The target was the pyrroloquinoline quinone biosynthesis peptide chaperone PqqD from Acidianus.

Target sequence: MSFFNIKNKVKLRKEKNGTVLFDIENEKVYVLNSTAEEIINKIKEGKSLEEIIKELKEEYQDPENKIEDDVRKFIDNLREAGILVDSK

Starting nanobody (VHH), numbered sequentially along the chain: QVQLQESGGGLVQAGGSLRLSCAASGSSSFLYRMGWYRQAPGKQRELVAVIERGDTKYADSVKGRFTISRDNAKNTVYLQMDSLRPEDTAVYYCNAEAFGSLVSGYWGQGTQVTVSS

Predicted complex (target, then binder):
Amino acid sequence: MSFFNIKNKVKLRKEKNGTVLFDIENEKVYVLNSTAEEIINKIKEGKSLEEIIKELKEEYQDPENKIEDDVRKFIDNLREAGILVDSK
Amino acid sequence: QVQLQESGGGLVQAGGSLRLSCAASGSSSFLYRMGWYRQAPGKQRELVAVIERGDTKYADSVKGRFTISRDNAKNTVYLQMDSLRPEDTAVYYCNAEAFGSLVSGYWGQGTQVTVSS
């Protein structure tokens, strides 16, 4: 079971063109597409990586089974950027 | 990287039809959303149609005349354009979004559609 937290100095703001993620400490701005926002929201709800993958695979037809790798890559990118940290 | 290739544009008389195609290649990610935008000379690029999760959305100006569809196995999106009008004249761009991305949006180079009266 893999759980993550968003660091306190990271802020999200809904905008016309998507959700903007502000990393105040590193002075970086990211624009999340809707599925990236879904992943972030499920993390904020306290869901495990395995639960997130399962739920998203139920919401989308994924005949080539790409969603798991996409979610893992997205989370790894956020961990490398210092936006997500592992938790219990 | 994802590459998008549009085809099917051309010159057509008002009232006619065209079918645009856009094939996506080079993607290791799930393209969860694909769509069509258009830009007439001197105007801003505008949404024409989008398909996501099998759901479709259309600009008001094209509802009932244009139909978007998608072949997921081929990563190809289509735009059937019926009852064409001179105001539909524009460059039509294919757009795709990859699942779970911090860097949004892939765009094709565009295909010209010209509707003569």
């Amino acid at each position: 079971m893999s759980f993550f937290n968003i660091k306190n100095k990271v802020k999200l703001r809904k905008e016309k063109n998507g959700t903007v993620l502000f990393d105040i400490e590193n002075e970086k701005v990211y624009v999340l597409n809707s599925t990236a926002e879904e992943i972030i929201n499920k993390i904020k709800e306290g869901k495990s990586l395995e639960e997130i993958i399962k739920e998203l695979k139920e919401e989308y037809q994924d005949p080539e089974n790409k969603i798991e790798d996409d979610v893992r890559k997205f989370i790894d990118n956020l961990r490398e950027a210092g936006i997500l940290v592992d938790s219990k | 990287q994802v590459q998008l290739q549009e085809s099917g544009g051309g010159l057509v008389q008002a009232g006619g039809s065209l079918r645009l195609s856009c094939a996506a290649s080079g993607s290791s990610s799930f393209l969860y959303r694909m769509g069509w935008y258009r830009q007439a000379p001197g105007k801003q690029r505008e949404l024409v149609a989008v398909i996501e999760r099998g759901d479709t959305k259309y600009a008001d100006s094209v509802k009932g005349r244009f139909t978007i569809s998608r072949d997921n196995a081929k990563n190809t999106v289509y735009l059937q354009m019926d009852s064409l009008r001179p105001e539909d004249t524009a460059v039509y761009y294919c757009n795709a979004e990859a699942f779970g991305s911090l860097v949004s949006g892939y765009w094709g180079q565009g295909t010209q559609v010209t509707v003569s009266s």

All structures and binding outcomes here were predicted by computer, not measured.

## Candidate 1: G100A

Against the starting design, G100A in CDR3 was predicted to make the nanobody a better binder. Alanine kept glycine's backbone hydrogen bond to target T35 and added contact with target F74, suggesting that its methyl group filled a small hydrophobic gap. This candidate became the template, the best design so far and the basis for further mutations.

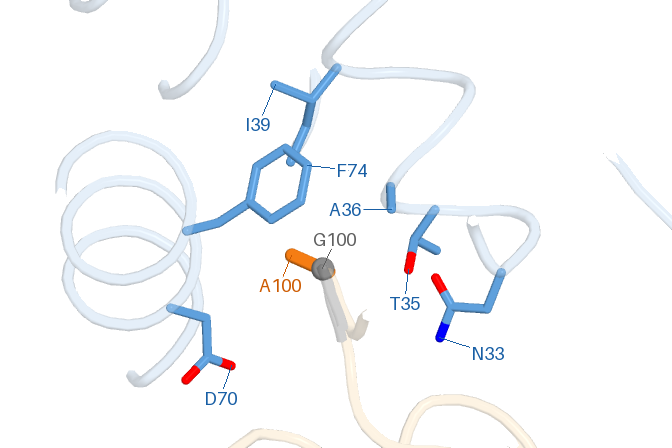
G100A near target N33, T35, A36, I39, D70 and F74, with the old side chain in gray, the new one in orange and target residues in blue. Here and below, any dashes link polar atoms that lie close in one sampled model; the text goes by what most predictions agree on, which may be fewer bonds.

## Candidate 2: S101G

In predicted binding, the S101G variant underperformed the template. This CDR3 position kept its backbone hydrogen bonds to target N33, and binder V103 even gained a main-chain hydrogen bond with target V31. The contacts did not explain the decline, although glycine may have made the loop too flexible. S101 stayed.

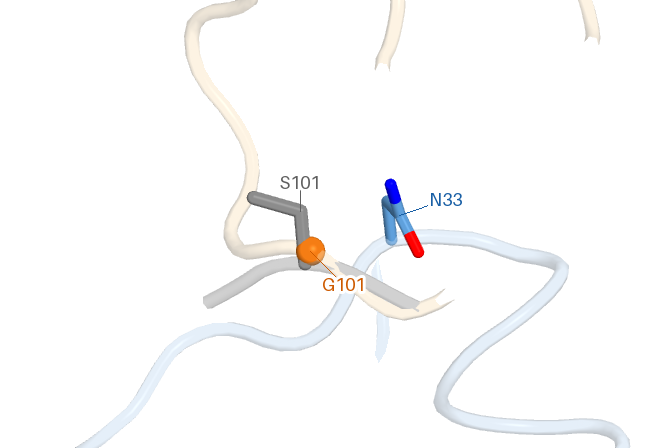
S101G beside target N33.

## Candidate 3: A98S

The A98S mutant was expected to bind less avidly than the template and was set aside. Serine preserved this CDR3 position's backbone hydrogen bond to target N33, but its hydroxyl found no partner. Elsewhere, binder framework residue N72 lost contact with target P63, so the cost may have been indirect.

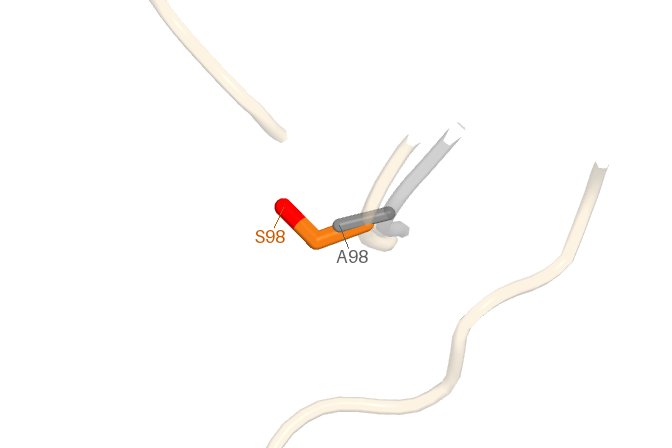
A98S, with no target residue near enough to be drawn.

## Candidate 4: Y32Q

The binder with Y32Q was predicted to hold the target less tightly than the template did. In CDR1, the tyrosine had rested against target T35 and Y60, whereas the glutamine variant could not be placed reliably on the target. A flexible, polar amide was probably a poor substitute for the broad ring, and Y32 was retained.

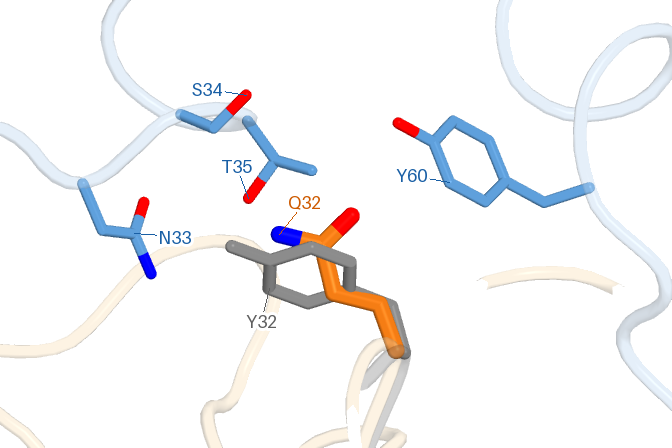
Y32Q laid onto the template's pose, with target N33, S34, T35 and Y60.

## Candidate 5: R53K

Compared with the template, R53K was predicted to yield a better binder. In the template, this CDR2 arginine formed a salt bridge with target E38 and lay against target Y60, to which it also hydrogen-bonded. Lysine instead formed a salt bridge with target E59 and lay along E59 and Y60. Its shorter side chain may have fitted this acidic patch more comfortably while preserving the positive charge. K53 was carried forward.

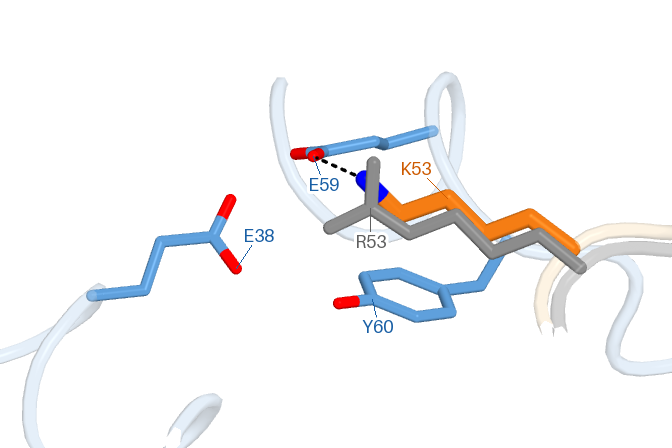
R53K among target E38, E59 and Y60.

## Candidate 6: K53R/A100S

The K53R/A100S variant's computed binding fell far below the template's, and neither mutation was kept. Binder K53 had paired with target E59 and binder A100 had touched target F74, but no dependable arrangement emerged for the variant. Restoring arginine undid the previous gain, and serine may have put a hydroxyl where a nonpolar group was preferred. Their separate shares of the loss were unknown.

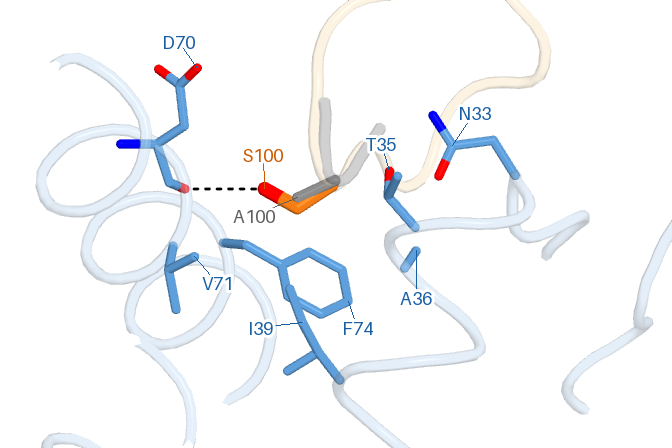
A100S with target N33, T35, A36, I39, D70, V71 and F74.

## Candidate 7: T56P/S104P

The T56P/S104P mutant was expected to bind more avidly than the template, and it took over that role. Neither position 56 in CDR2 nor position 104 in CDR3 touched the target consistently, before or after, and binder K53 lost its packing against target E59. The contacts therefore did not account for the gain. Proline restricts the backbone and may have steadied the loops, but neither mutation was tested alone.

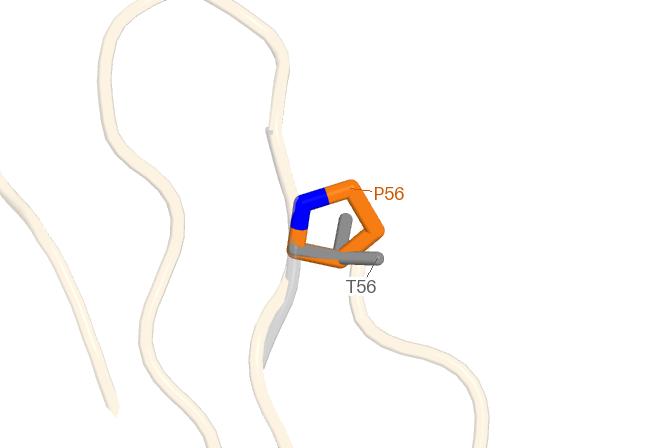
T56P, with no target residue close enough to show.

## Candidate 8: F99D/L102Y

The binder with F99D/L102Y was predicted to bind far less avidly than the template and was dropped. In CDR3, F99 had nestled among target T35, L56, Y60, I67 and D70, while L102 had met target Y30 and F74. The variant's position on the target was uncertain. Aspartate would bring a negative charge into a largely hydrophobic pocket beside target D70, and tyrosine would need more room than leucine, so either could have been responsible.

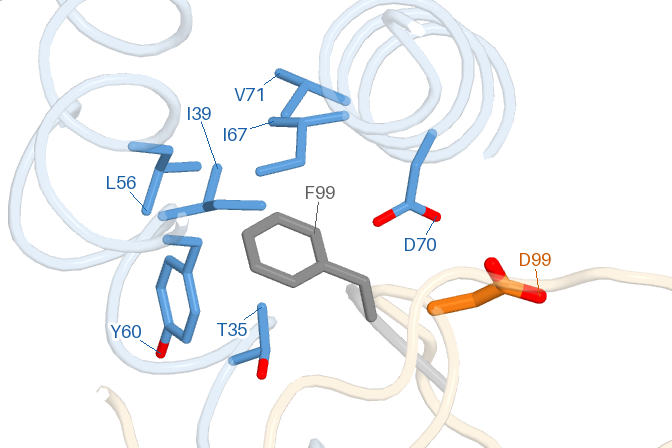
F99D surrounded by target T35, I39, L56, Y60, I67, D70 and V71.

## Candidate 9: F30E

Against the template, F30E was predicted to leave a far poorer binder. This CDR1 phenylalanine had contacted target Y60, Q61, D62 and I67, with a backbone hydrogen bond to D70. Glutamate only grazed target K66 and K73.

The binder shifted, losing hydrogen bonds from its S27, S29 and Y32 to target K66, D70 and S34, respectively. New contacts, including a salt bridge from binder K53 to target E64, did not compensate. The ring appeared to anchor CDR1, and F30 stayed.

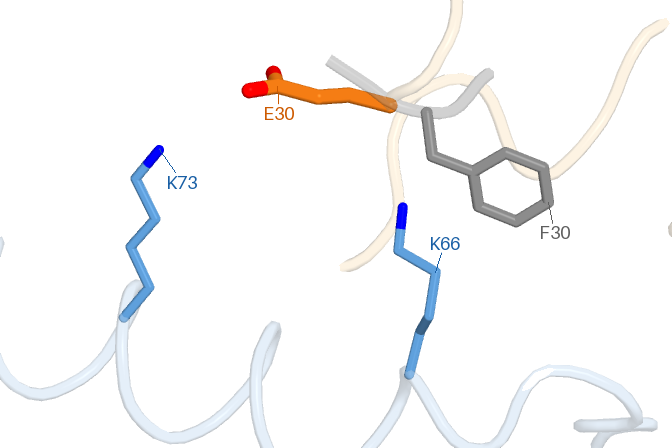
F30E near target K66 and K73, with the old binder laid onto the new pose.

## Candidate 10: S29Y

The S29Y variant greatly underperformed the template in modelled binding and was discarded. The CDR1 serine had hydrogen-bonded to target D70, whereas tyrosine merely brushed target K66, D70 and K73. Binder S27 and Y32 also lost their hydrogen bonds to the target, although binder L102 gained contact with target L78. Tyrosine probably carried its hydroxyl too far from the backbone to stand in for serine.

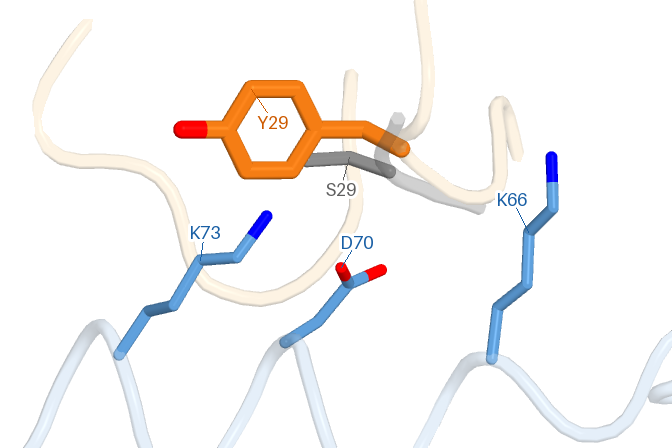
S29Y beside target K66, D70 and K73.

## Candidate 11: S29V/F30W

The S29V/F30W mutant was expected to bind much more weakly than the template and was not kept. It gave no trustworthy bound structure. Valine lacked a hydroxyl to offer target D70, and tryptophan may have been too large for phenylalanine's place against target Y60 and I67. The effects could not be separated.

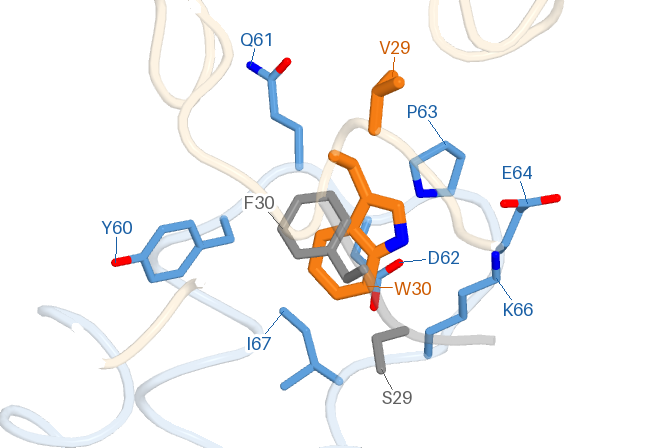
S29V/F30W laid onto the template's pose, with target Y60, Q61, D62, P63, E64, K66 and I67.

## Candidate 12: F99R

With F99R, the binder was predicted to bind far less avidly than the template. Phenylalanine had occupied the pocket lined by target L56, Y60 and I67, while the arginine variant could not be positioned with confidence. Although target D70 offered an opposite charge nearby, losing the ring and burying a charged group probably cost more than a salt bridge could repay. F99 remained.

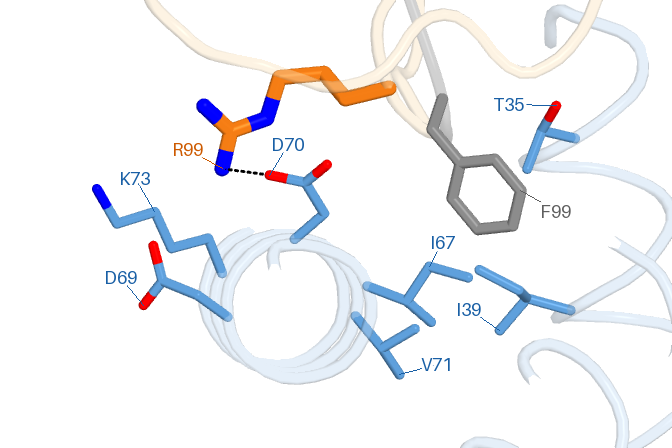
F99R with target T35, I39, I67, D69, D70, V71 and K73.

## Candidate 13: A100V

Relative to the template, A100V was predicted to produce a far poorer binder, so alanine stayed. It had touched target F74 while its backbone bonded to target T35, but valine left the binding mode unresolved. Together with the gain from glycine to alanine, this suggested a space that could take a methyl group but not a branched side chain.

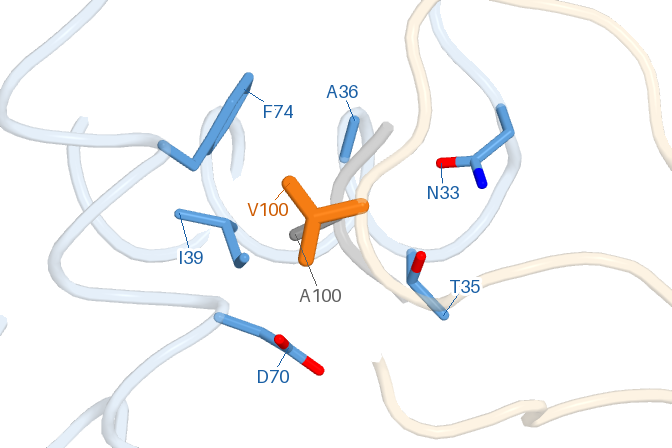
A100V near target N33, T35, A36, I39, D70 and F74.

## Candidate 14: E52V

The E52V variant outperformed the template in predicted binding and replaced it. Glutamate and valine alike made only glancing contact with target Y60 from this CDR2 position. Elsewhere, binder K53 regained its packing against target E59, binder F30 exchanged target Q61 and D62 for P63 and K66, and binder Y32 lost its hydrogen bond to target S34. Removing a negative charge near an acidic surface may have helped, as may these rearrangements.

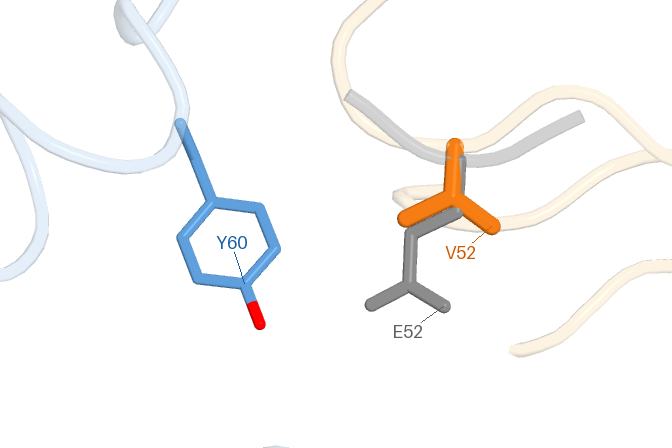
E52V beside target Y60.

## Candidate 15: S29N/Y32R

The S29N/Y32R mutant was expected to bind far less avidly than the template and was set aside. Binder S29 had hydrogen-bonded to target D70, and binder Y32 had leaned on target T35 and Y60. No reliable complex emerged with the replacements. Asparagine may have altered the hydrogen-bond geometry and arginine may have packed less well than the ring, but neither could be singled out.

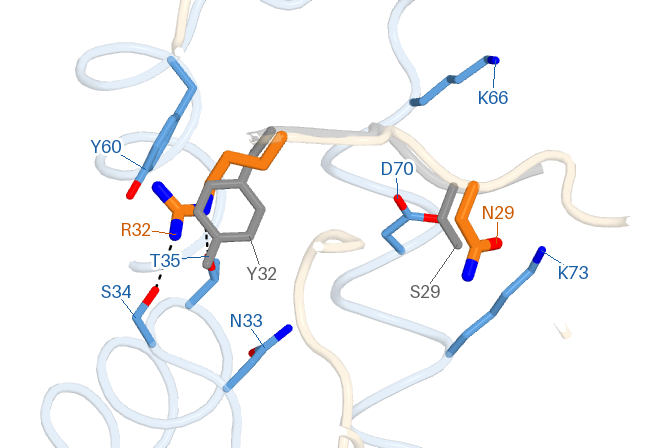
S29N/Y32R with target N33, S34, T35, Y60, K66, D70 and K73.

## Candidate 16: S101L

The binder with S101L was predicted to hold the target much less tightly than the template did, and serine was retained. The backbone hydrogen bonds to target N33 survived, while binder F30 and Y32 reverted to the contacts they had made before E52V. These changes did not readily explain so large a loss. Since glycine had also fared worse, a small polar side chain may have best supported the loop's shape.

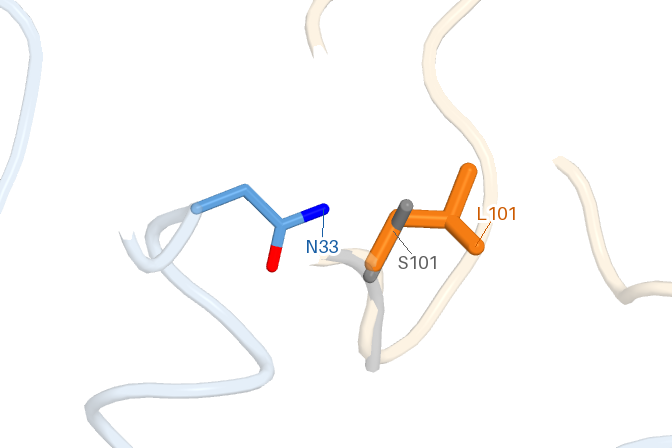
S101L next to target N33.

## Candidate 17: Y32W/L102V

Against the template, Y32W/L102V was predicted to give a far poorer binder and was not adopted. Tryptophan still lay against target T35 and Y60, but valine met target V31 in place of Y30 and F74. Binder F30 lost contact with target P63 and K66, while binder F99 picked up target V71. Shortening leucine plausibly cost useful hydrophobic packing, though the larger ring at position 32 could also have contributed.

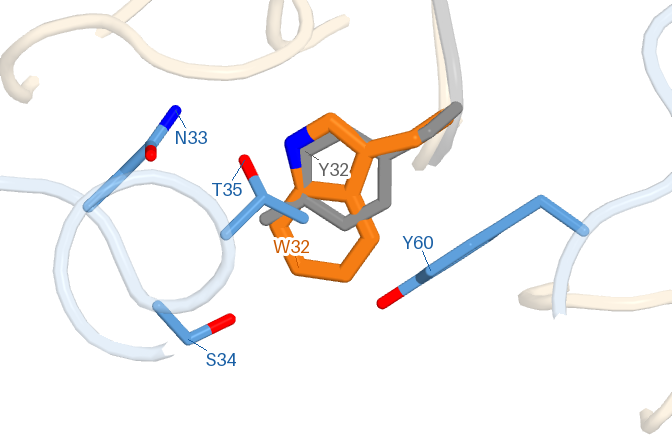
Y32W near target N33, S34, T35 and Y60.

## The final design

The best design was candidate 14, which carried E52V/R53K/T56P/G100A/S104P. It was predicted to bind far better than the starting nanobody, and its interface was modelled with confidence.

Final sequence: QVQLQESGGGLVQAGGSLRLSCAASGSSSFLYRMGWYRQAPGKQRELVAVIVKGDPKYADSVKGRFTISRDNAKNTVYLQMDSLRPEDTAVYYCNAEAFASLVPGYWGQGTQVTVSS

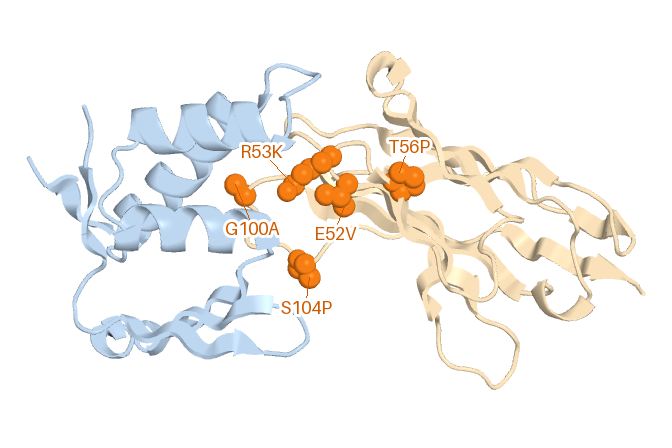
The whole final complex, with the target in pale blue, the binder in pale orange and side chains that differ from the start as orange spheres.

## What the predictions favored

The predictions favored aromatic binder residues around target Y60: phenylalanine at 99 in the pocket with target L56 and I67, phenylalanine at 30 against target P63, K66 and I67, and tyrosine at 32 beside target T35. Around this core, they favored serine at 29 to hydrogen-bond with target D70, lysine at 53 to pair with target E59, and leucine at 102 to reach target Y30 and F74.

Binder positions 98, 100 and 101 held target N33 and T35 through the backbone and did best with small side chains: alanine, alanine and serine, respectively. Valine at 52 and the proline pair at 56 and 104 were also favored, despite little or no direct contact.

The changes to avoid, by these predictions, were charged residues in place of binder F30 or F99, glutamine in place of Y32, and added bulk at 29, 100 or 101. Even serine at 98 or glycine at 101 weakened predicted binding, so this stretch of CDR3 appeared to need a close match in both size and polarity.